Biochemist: How does a small protein grip a site where oily side chains sit among charged ones? The target is the bleomycin resistance protein from Gammaproteobacteria.

Target: MNDLVPILRSFDERLATRFYIDYLGGEELFRHRFDETAPLYLGLTLCGFEIHLSEHHGDATPGSAIRLKVTNLDTLYRTLQQKSYRNARPSIIDQPWARDLPILDPFGNRIIFSEPLVPE

Starting minibinder: GRTYRYRFNVNGKDYTDLQAAAKALRKESDDDTVEIYQAIAEFENSSESTREVTVKGATVILEAN

The predicted pose of the binder on its target:
Amino acid sequence: MNDLVPILRSFDERLATRFYIDYLGGEELFRHRFDETAPLYLGLTLCGFEIHLSEHHGDATPGSAIRLKVTNLDTLYRTLQQKSYRNARPSIIDQPWARDLPILDPFGNRIIFSEPLVPE
Amino acid sequence: GRTYRYRFNVNGKDYTDLQAAAKALRKESDDDTVEIYQAIAEFENSSESTREVTVKGATVILEAN
Repeated sequence: MNDLVPILRSFDERLATRFYIDYLGGEELFRHRFDETAPLYLGLTLCGFEIHLSEHHGDATPGSAIRLKVTNLDTLYRTLQQKSYRNARPSIIDQPWARDLPILDPFGNRIIFSEPLVPE
Repeated sequence: GRTYRYRFNVNGKDYTDLQAAAKALRKESDDDTVEIYQAIAEFENSSESTREVTVKGATVILEAN
């Protein structure tokens, strides 16, 4: 079975974990750093997807976008509404083919949680 | 690709290391640090050779060659 793991640019371990783990509810899978001052490469799961965040310049283009197809968007939305992450107030956007919940991470990456309205 | 150089002035102190500058900025606000990271991402996606960004706790000079 083939699979896909997006690599997104990160600039800061603390802000990455506050956003992807504390706010979005992700879980850390692994981390790699040659020493305490080296760039971090962080593997995590988010809504059942494996995603990597790299502080290494060149591993990923900054300001990327990923679309994560989910089946429980309303539950995720209500969960995020109960949390306090800076002044974030994400909103569901109704499309003809899906409902989208786009969220900007601290590094300019767009994470779009998308629930299709019609089976693809 | 392009190579990048960043210079940060946070509350009058100069940094060339992004992580050190970000650590200094945390005393001011996470929002200021996020603004800088998003400006860096925007600059790296542009064709500009230099950009200056000023946030309440920092002045950042971004350069590419």

Structural biologist: It has to cover the nonpolar surface while giving charges a partner or access to water. This binder mainly uses its second helix. All structures and outcomes here come from comparing predicted complexes, with nothing measured. Each step is judged against the incumbent, the best design so far.

Biochemist: What happens with the binder mutations Q to D at position 19 and R to Y at position 26?

Structural biologist: The design ranks lower. In the first helix, Q19 hydrogen-bonds to the backbone of target F11, and R26 pairs with target D12. The variant cannot be placed reliably, so its contacts are unknown.

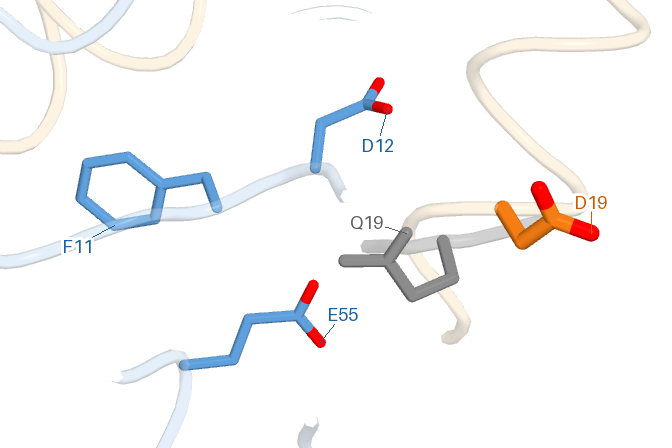
Q to D at position 19, overlaid on the earlier pose, with the old side chain gray, the new one orange, and target F11, D12 and E55 blue. Dashes in these pictures mark polar contacts in a single prediction; the text goes by what most predictions agree on, which may be fewer bonds.

Biochemist: And K to P at position 56?

Structural biologist: That is predicted to be beneficial and gives a new incumbent. Neither residue steadily touches the target, though proline may stiffen this loop. Elsewhere, binder Q19 switches its hydrogen bond to target E55, binder A41 meets target P62, and binder Q38 leaves target F107.

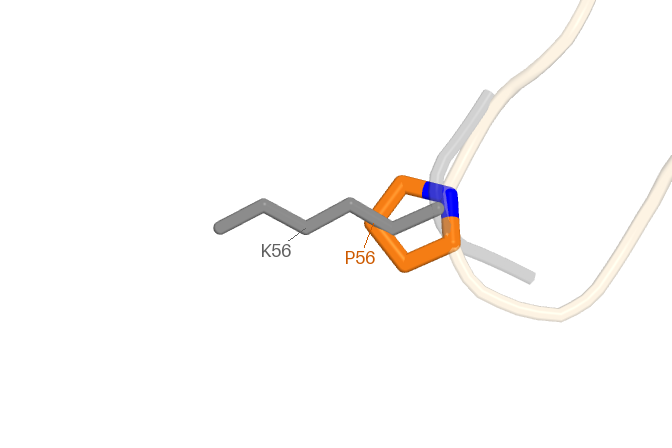
K to P at position 56, with no target residue close enough to draw.

Biochemist: V to L at position 34, with E to D at position 44?

Structural biologist: The modelled interaction gets much weaker. On the second helix, V34 rests against target R86 and P106, while E44 pairs with target R9 and touches P62. One side chain grows and the other shortens, but no dependable pose shows the consequences.

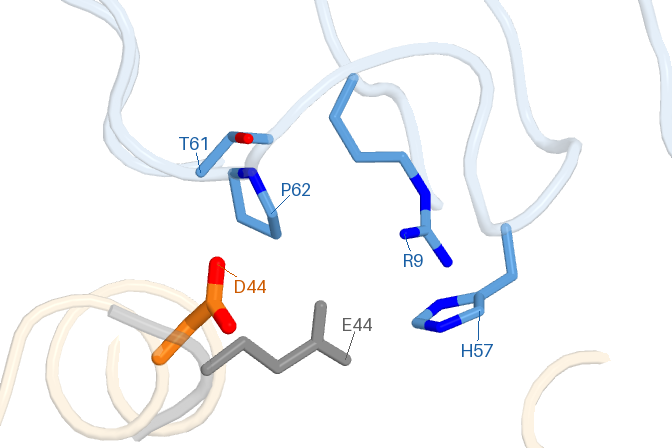
E to D at position 44, near target R9, H57 and P62.

Biochemist: What about D to L at position 30?

Structural biologist: It is expected to reduce affinity. Leucine touches target L15 and R86 but gives up aspartate's salt bridges to target R14 and R18, apparently a poor trade.

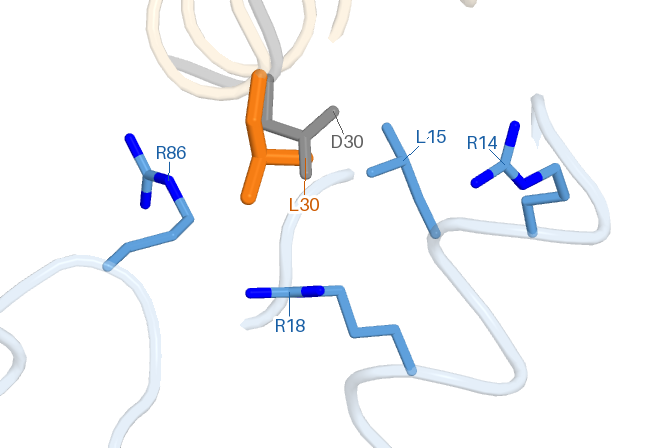
D to L at position 30, with target R14, L15, R18 and R86.

Biochemist: R to M at position 26, plus D to E at position 30?

Structural biologist: This ranks lower. M26 touches target L15 but loses the salt bridge to target D12, and E30 keeps only the bridge to target R18. Charge alone may be insufficient at position 30, though either mutation could be responsible.

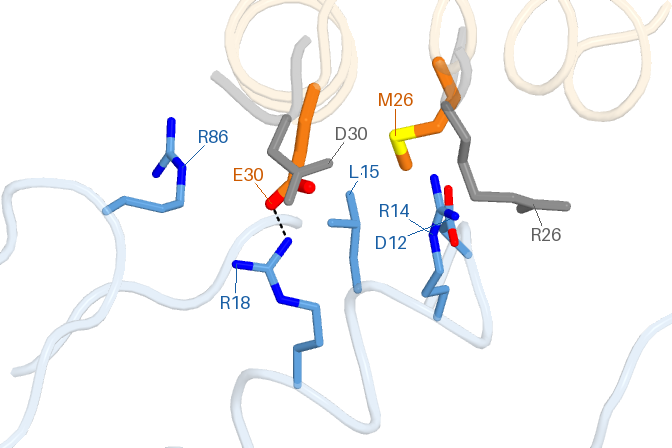
R to M at position 26 and D to E at position 30, with target D12, R14, L15 and R18.

Biochemist: A to K at position 41 and E to R at position 44?

Structural biologist: They are predicted to be strongly deleterious. Both original residues lie against target P62, and the variant has no trustworthy placement. Long cations might crowd that surface or repel target R9.

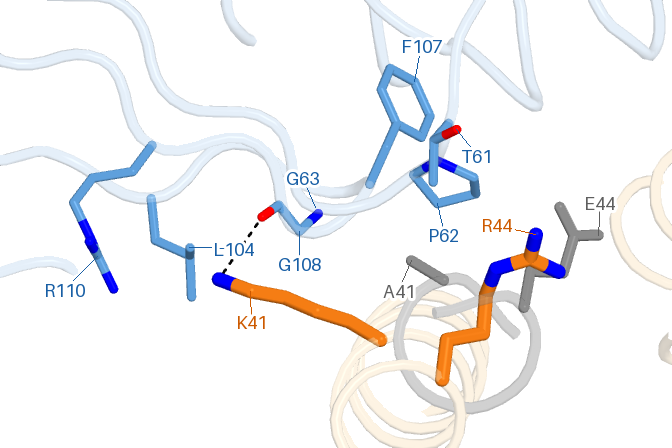
A to K at position 41 and E to R at position 44, near target P62, F107 and R110.

Biochemist: How does V to L at position 34 fare alone?

Structural biologist: It ranks far lower, with no reliable pose. This mutation could therefore account for the earlier pair's result. The space beside target R86 and P106 seems to fit compact valine better than leucine.

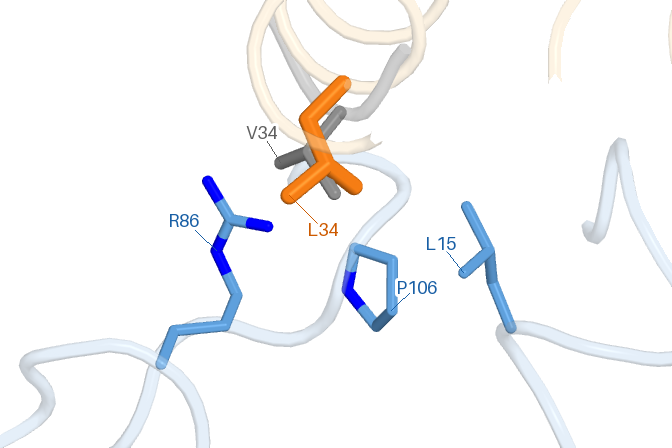
V to L at position 34, with target L15, R86 and P106.

Biochemist: Y to T at position 37, with I to V at position 40?

Structural biologist: The modelled interaction weakens. Y37 spans target F11, D12, L15 and F107 and hydrogen-bonds to D12. Threonine retains F11 and L15 and bonds to the backbone of target P106, while V40 still touches target F11. The smaller pair probably covers the patch less fully.

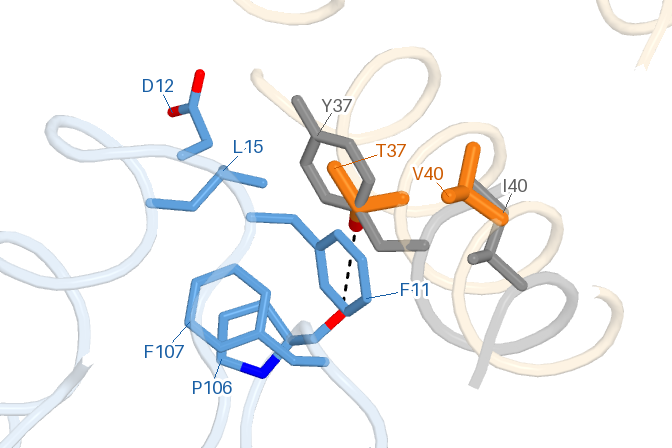
Y to T at position 37 and I to V at position 40, with target F11, D12, L15 and F107.

Biochemist: V to E at position 34 and I to W at position 40?

Structural biologist: Affinity is expected to fall. E34 gains hydrogen bonds to target Y85 and N87, and W40 stays on target F11. However, binder L18 loses target F11 and binder Q19 loses target E55, which may outweigh the new bonds.

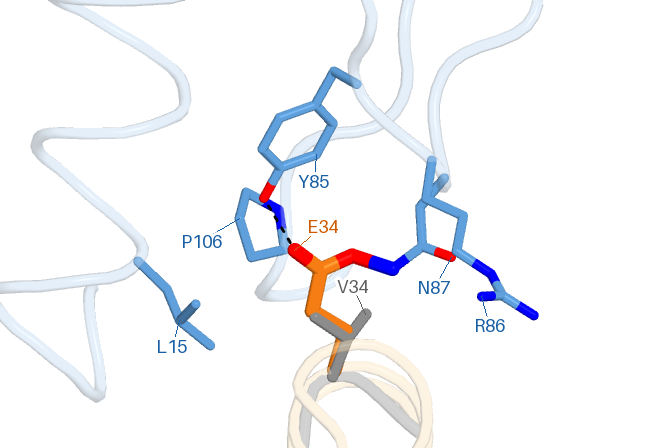
V to E at position 34, with target Y85, N87 and P106.

Biochemist: L to H at position 18, with D to Q at position 30?

Structural biologist: That ranks far lower, and its placement is uncertain. It puts a polar ring where leucine meets target F11 and removes the charge facing target R14 and R18. Either could be costly.

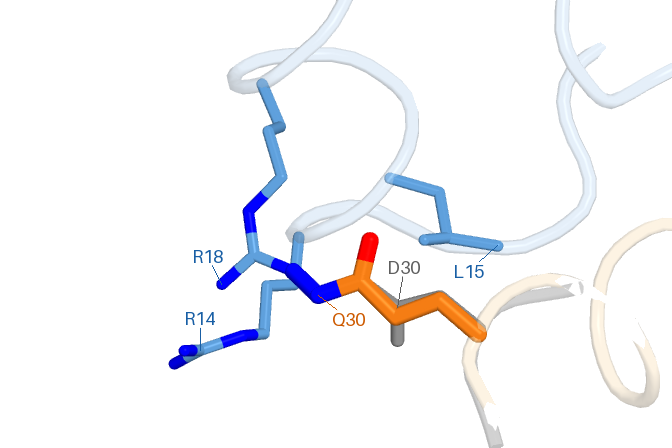
D to Q at position 30, with target R14, L15 and R18.

Biochemist: V to I at position 10 and R to K at position 26?

Structural biologist: The modelled interaction gets stronger, and both join the incumbent. Position 10, in the first strand, has no steady target contact. K26 still touches target R14, without arginine's close approach of like charges or its bridge to target D12. Reduced repulsion may help, as might better packing within the binder.

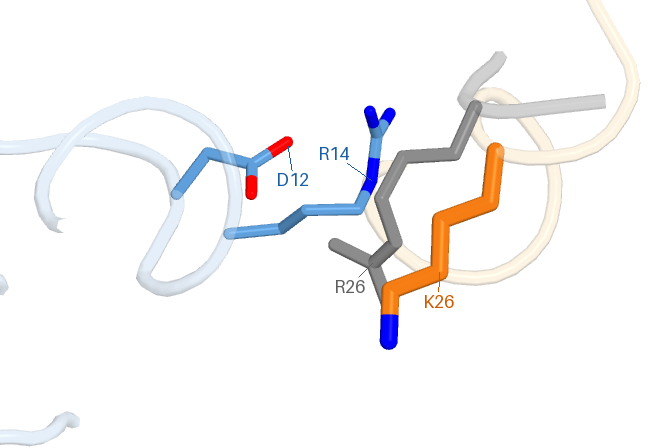
R to K at position 26, with target D12 and R14.

Biochemist: Y to W at position 6?

Structural biologist: It is predicted to be deleterious. Either ring on this strand only grazes target R9, so the contacts do not explain why.

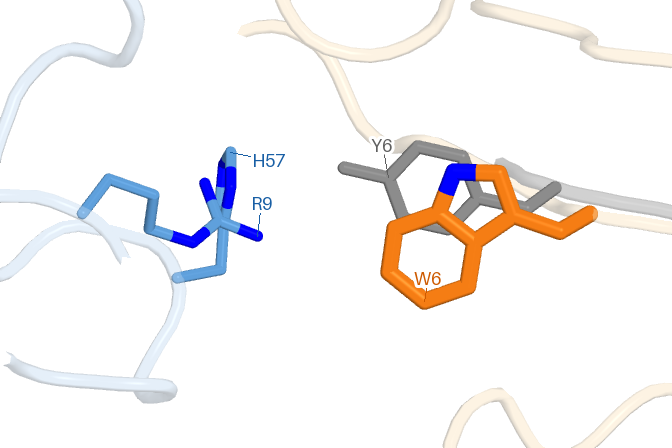
Y to W at position 6, near target R9 and H57.

Biochemist: And A to V at position 41?

Structural biologist: That is expected to reduce affinity sharply. Valine keeps target P62 and adds F11, but binder E44 loses its contact with P62. The extra bulk may keep the helix from seating closely.

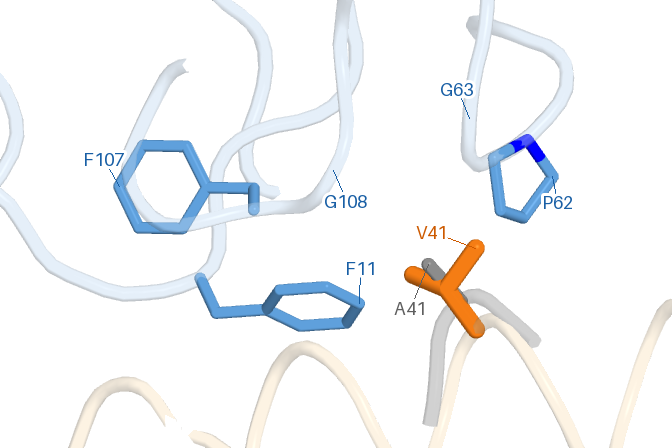
A to V at position 41, with target F11, P62 and F107.

Biochemist: T to V at position 33, with E to Q at position 44?

Structural biologist: Together they are expected to enhance affinity, and both carry forward. Before and after, position 33 touches target L15 and position 44 touches target P62. Valine replaces a hydroxyl with a methyl, plausibly a better neighbour for leucine.

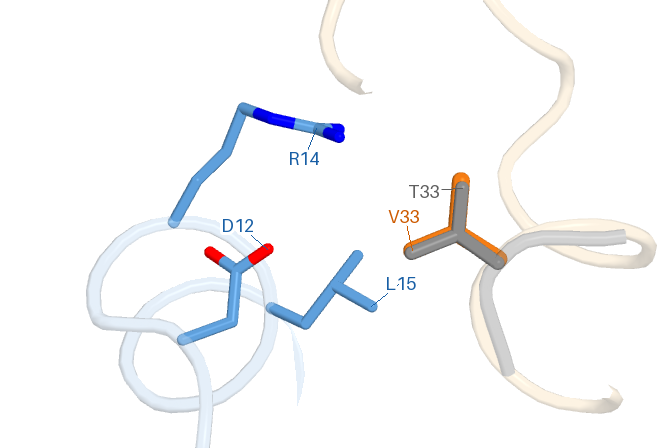
T to V at position 33, with target D12, R14 and L15.

Biochemist: A to V at position 22 and D to H at position 30?

Structural biologist: The variant ranks far lower, with no convincing pose. A22 only brushes target F11 and D12, though valine might crowd them. Histidine lacks the negative charge that pairs with target R14 and R18.

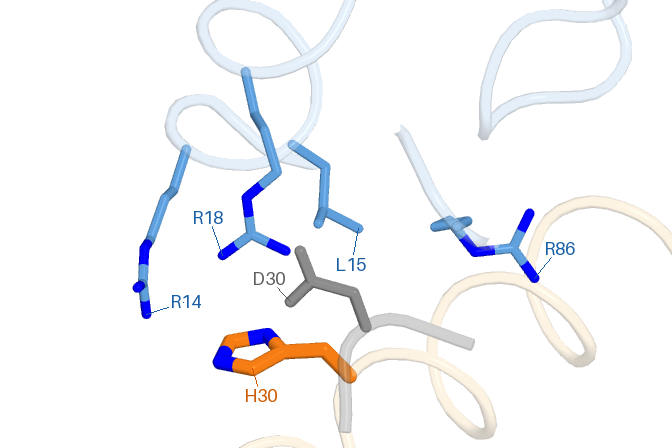
D to H at position 30, with target R14, L15 and R18.

Biochemist: What about reverting Q to E at position 44?

Structural biologist: It is predicted to be neutral, so the incumbent keeps Q44. Glutamate retains target P62 and adds a salt bridge to target R9 without evident benefit. This suggests that binder V33 supplies the earlier gain.

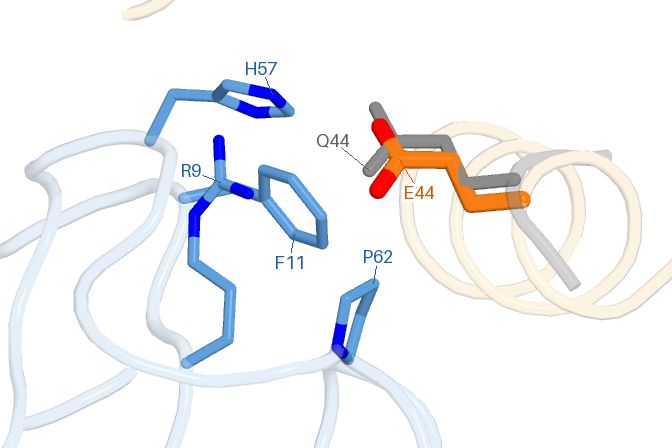
Q to E at position 44, with target R9 and P62.

Biochemist: K to H at position 26, plus D to K at position 30?

Structural biologist: The modelled interaction becomes far weaker. K26 only skims target R14 in the incumbent, whereas D30 pairs with target R14 and R18. Reversing that charge probably causes repulsion, but the pose is unreliable and histidine may contribute.

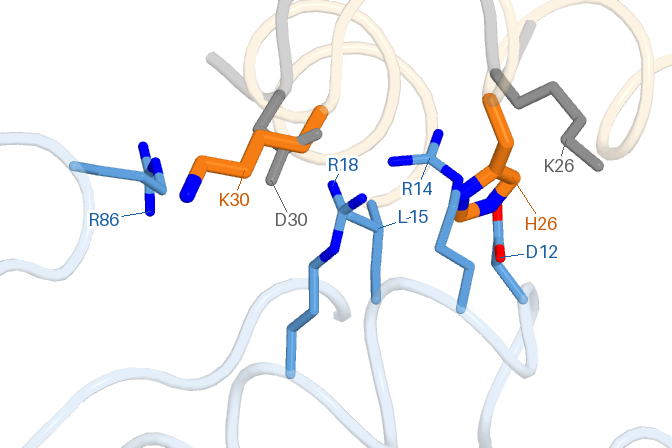
K to H at position 26 and D to K at position 30, overlaid on the earlier pose, with target D12, R14 and R18.

Biochemist: Which design comes out best?

Structural biologist: The one carrying I10, K26, V33, Q44 and P56, which ranks far higher than the start.

Final minibinder: GRTYRYRFNINGKDYTDLQAAAKALKKESDDDVVEIYQAIAEFQNSSESTREVTVPGATVILEAN

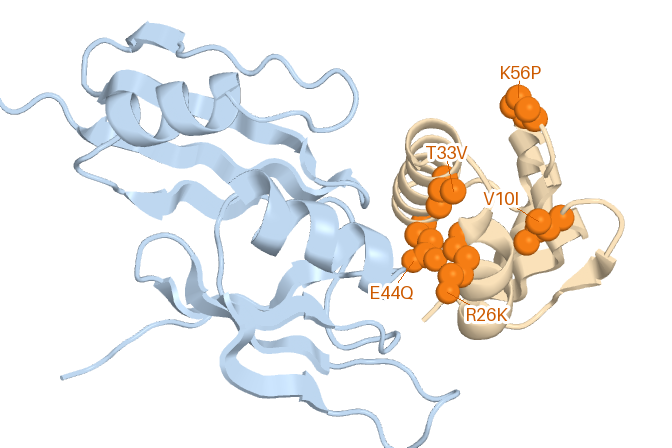
The final complex, with the target pale blue, the binder pale orange and the changed side chains as orange spheres.

Biochemist: So what does this target want from a binder?

Structural biologist: The predictions favor a closely seated second helix. It places aspartate at position 30 against target R14 and R18, valine at 33 against target L15, and valine at 34 against target R86 and P106. Binder Y37, I40 and L18 cover target F11, and a small alanine at 41 fits beside target P62. Position 44 accepts glutamine or glutamate. Binder D31 pairs with target R86, and binder Q38 and N45 bond to the target backbone, though no step tests those three.

Beyond that helix, they favor proline at 56, and isoleucine at 10 together with lysine at 26. They argue against leucine at 34, extra bulk at 41 and tryptophan at 6, and every variant that replaces binder D30 ranks lower.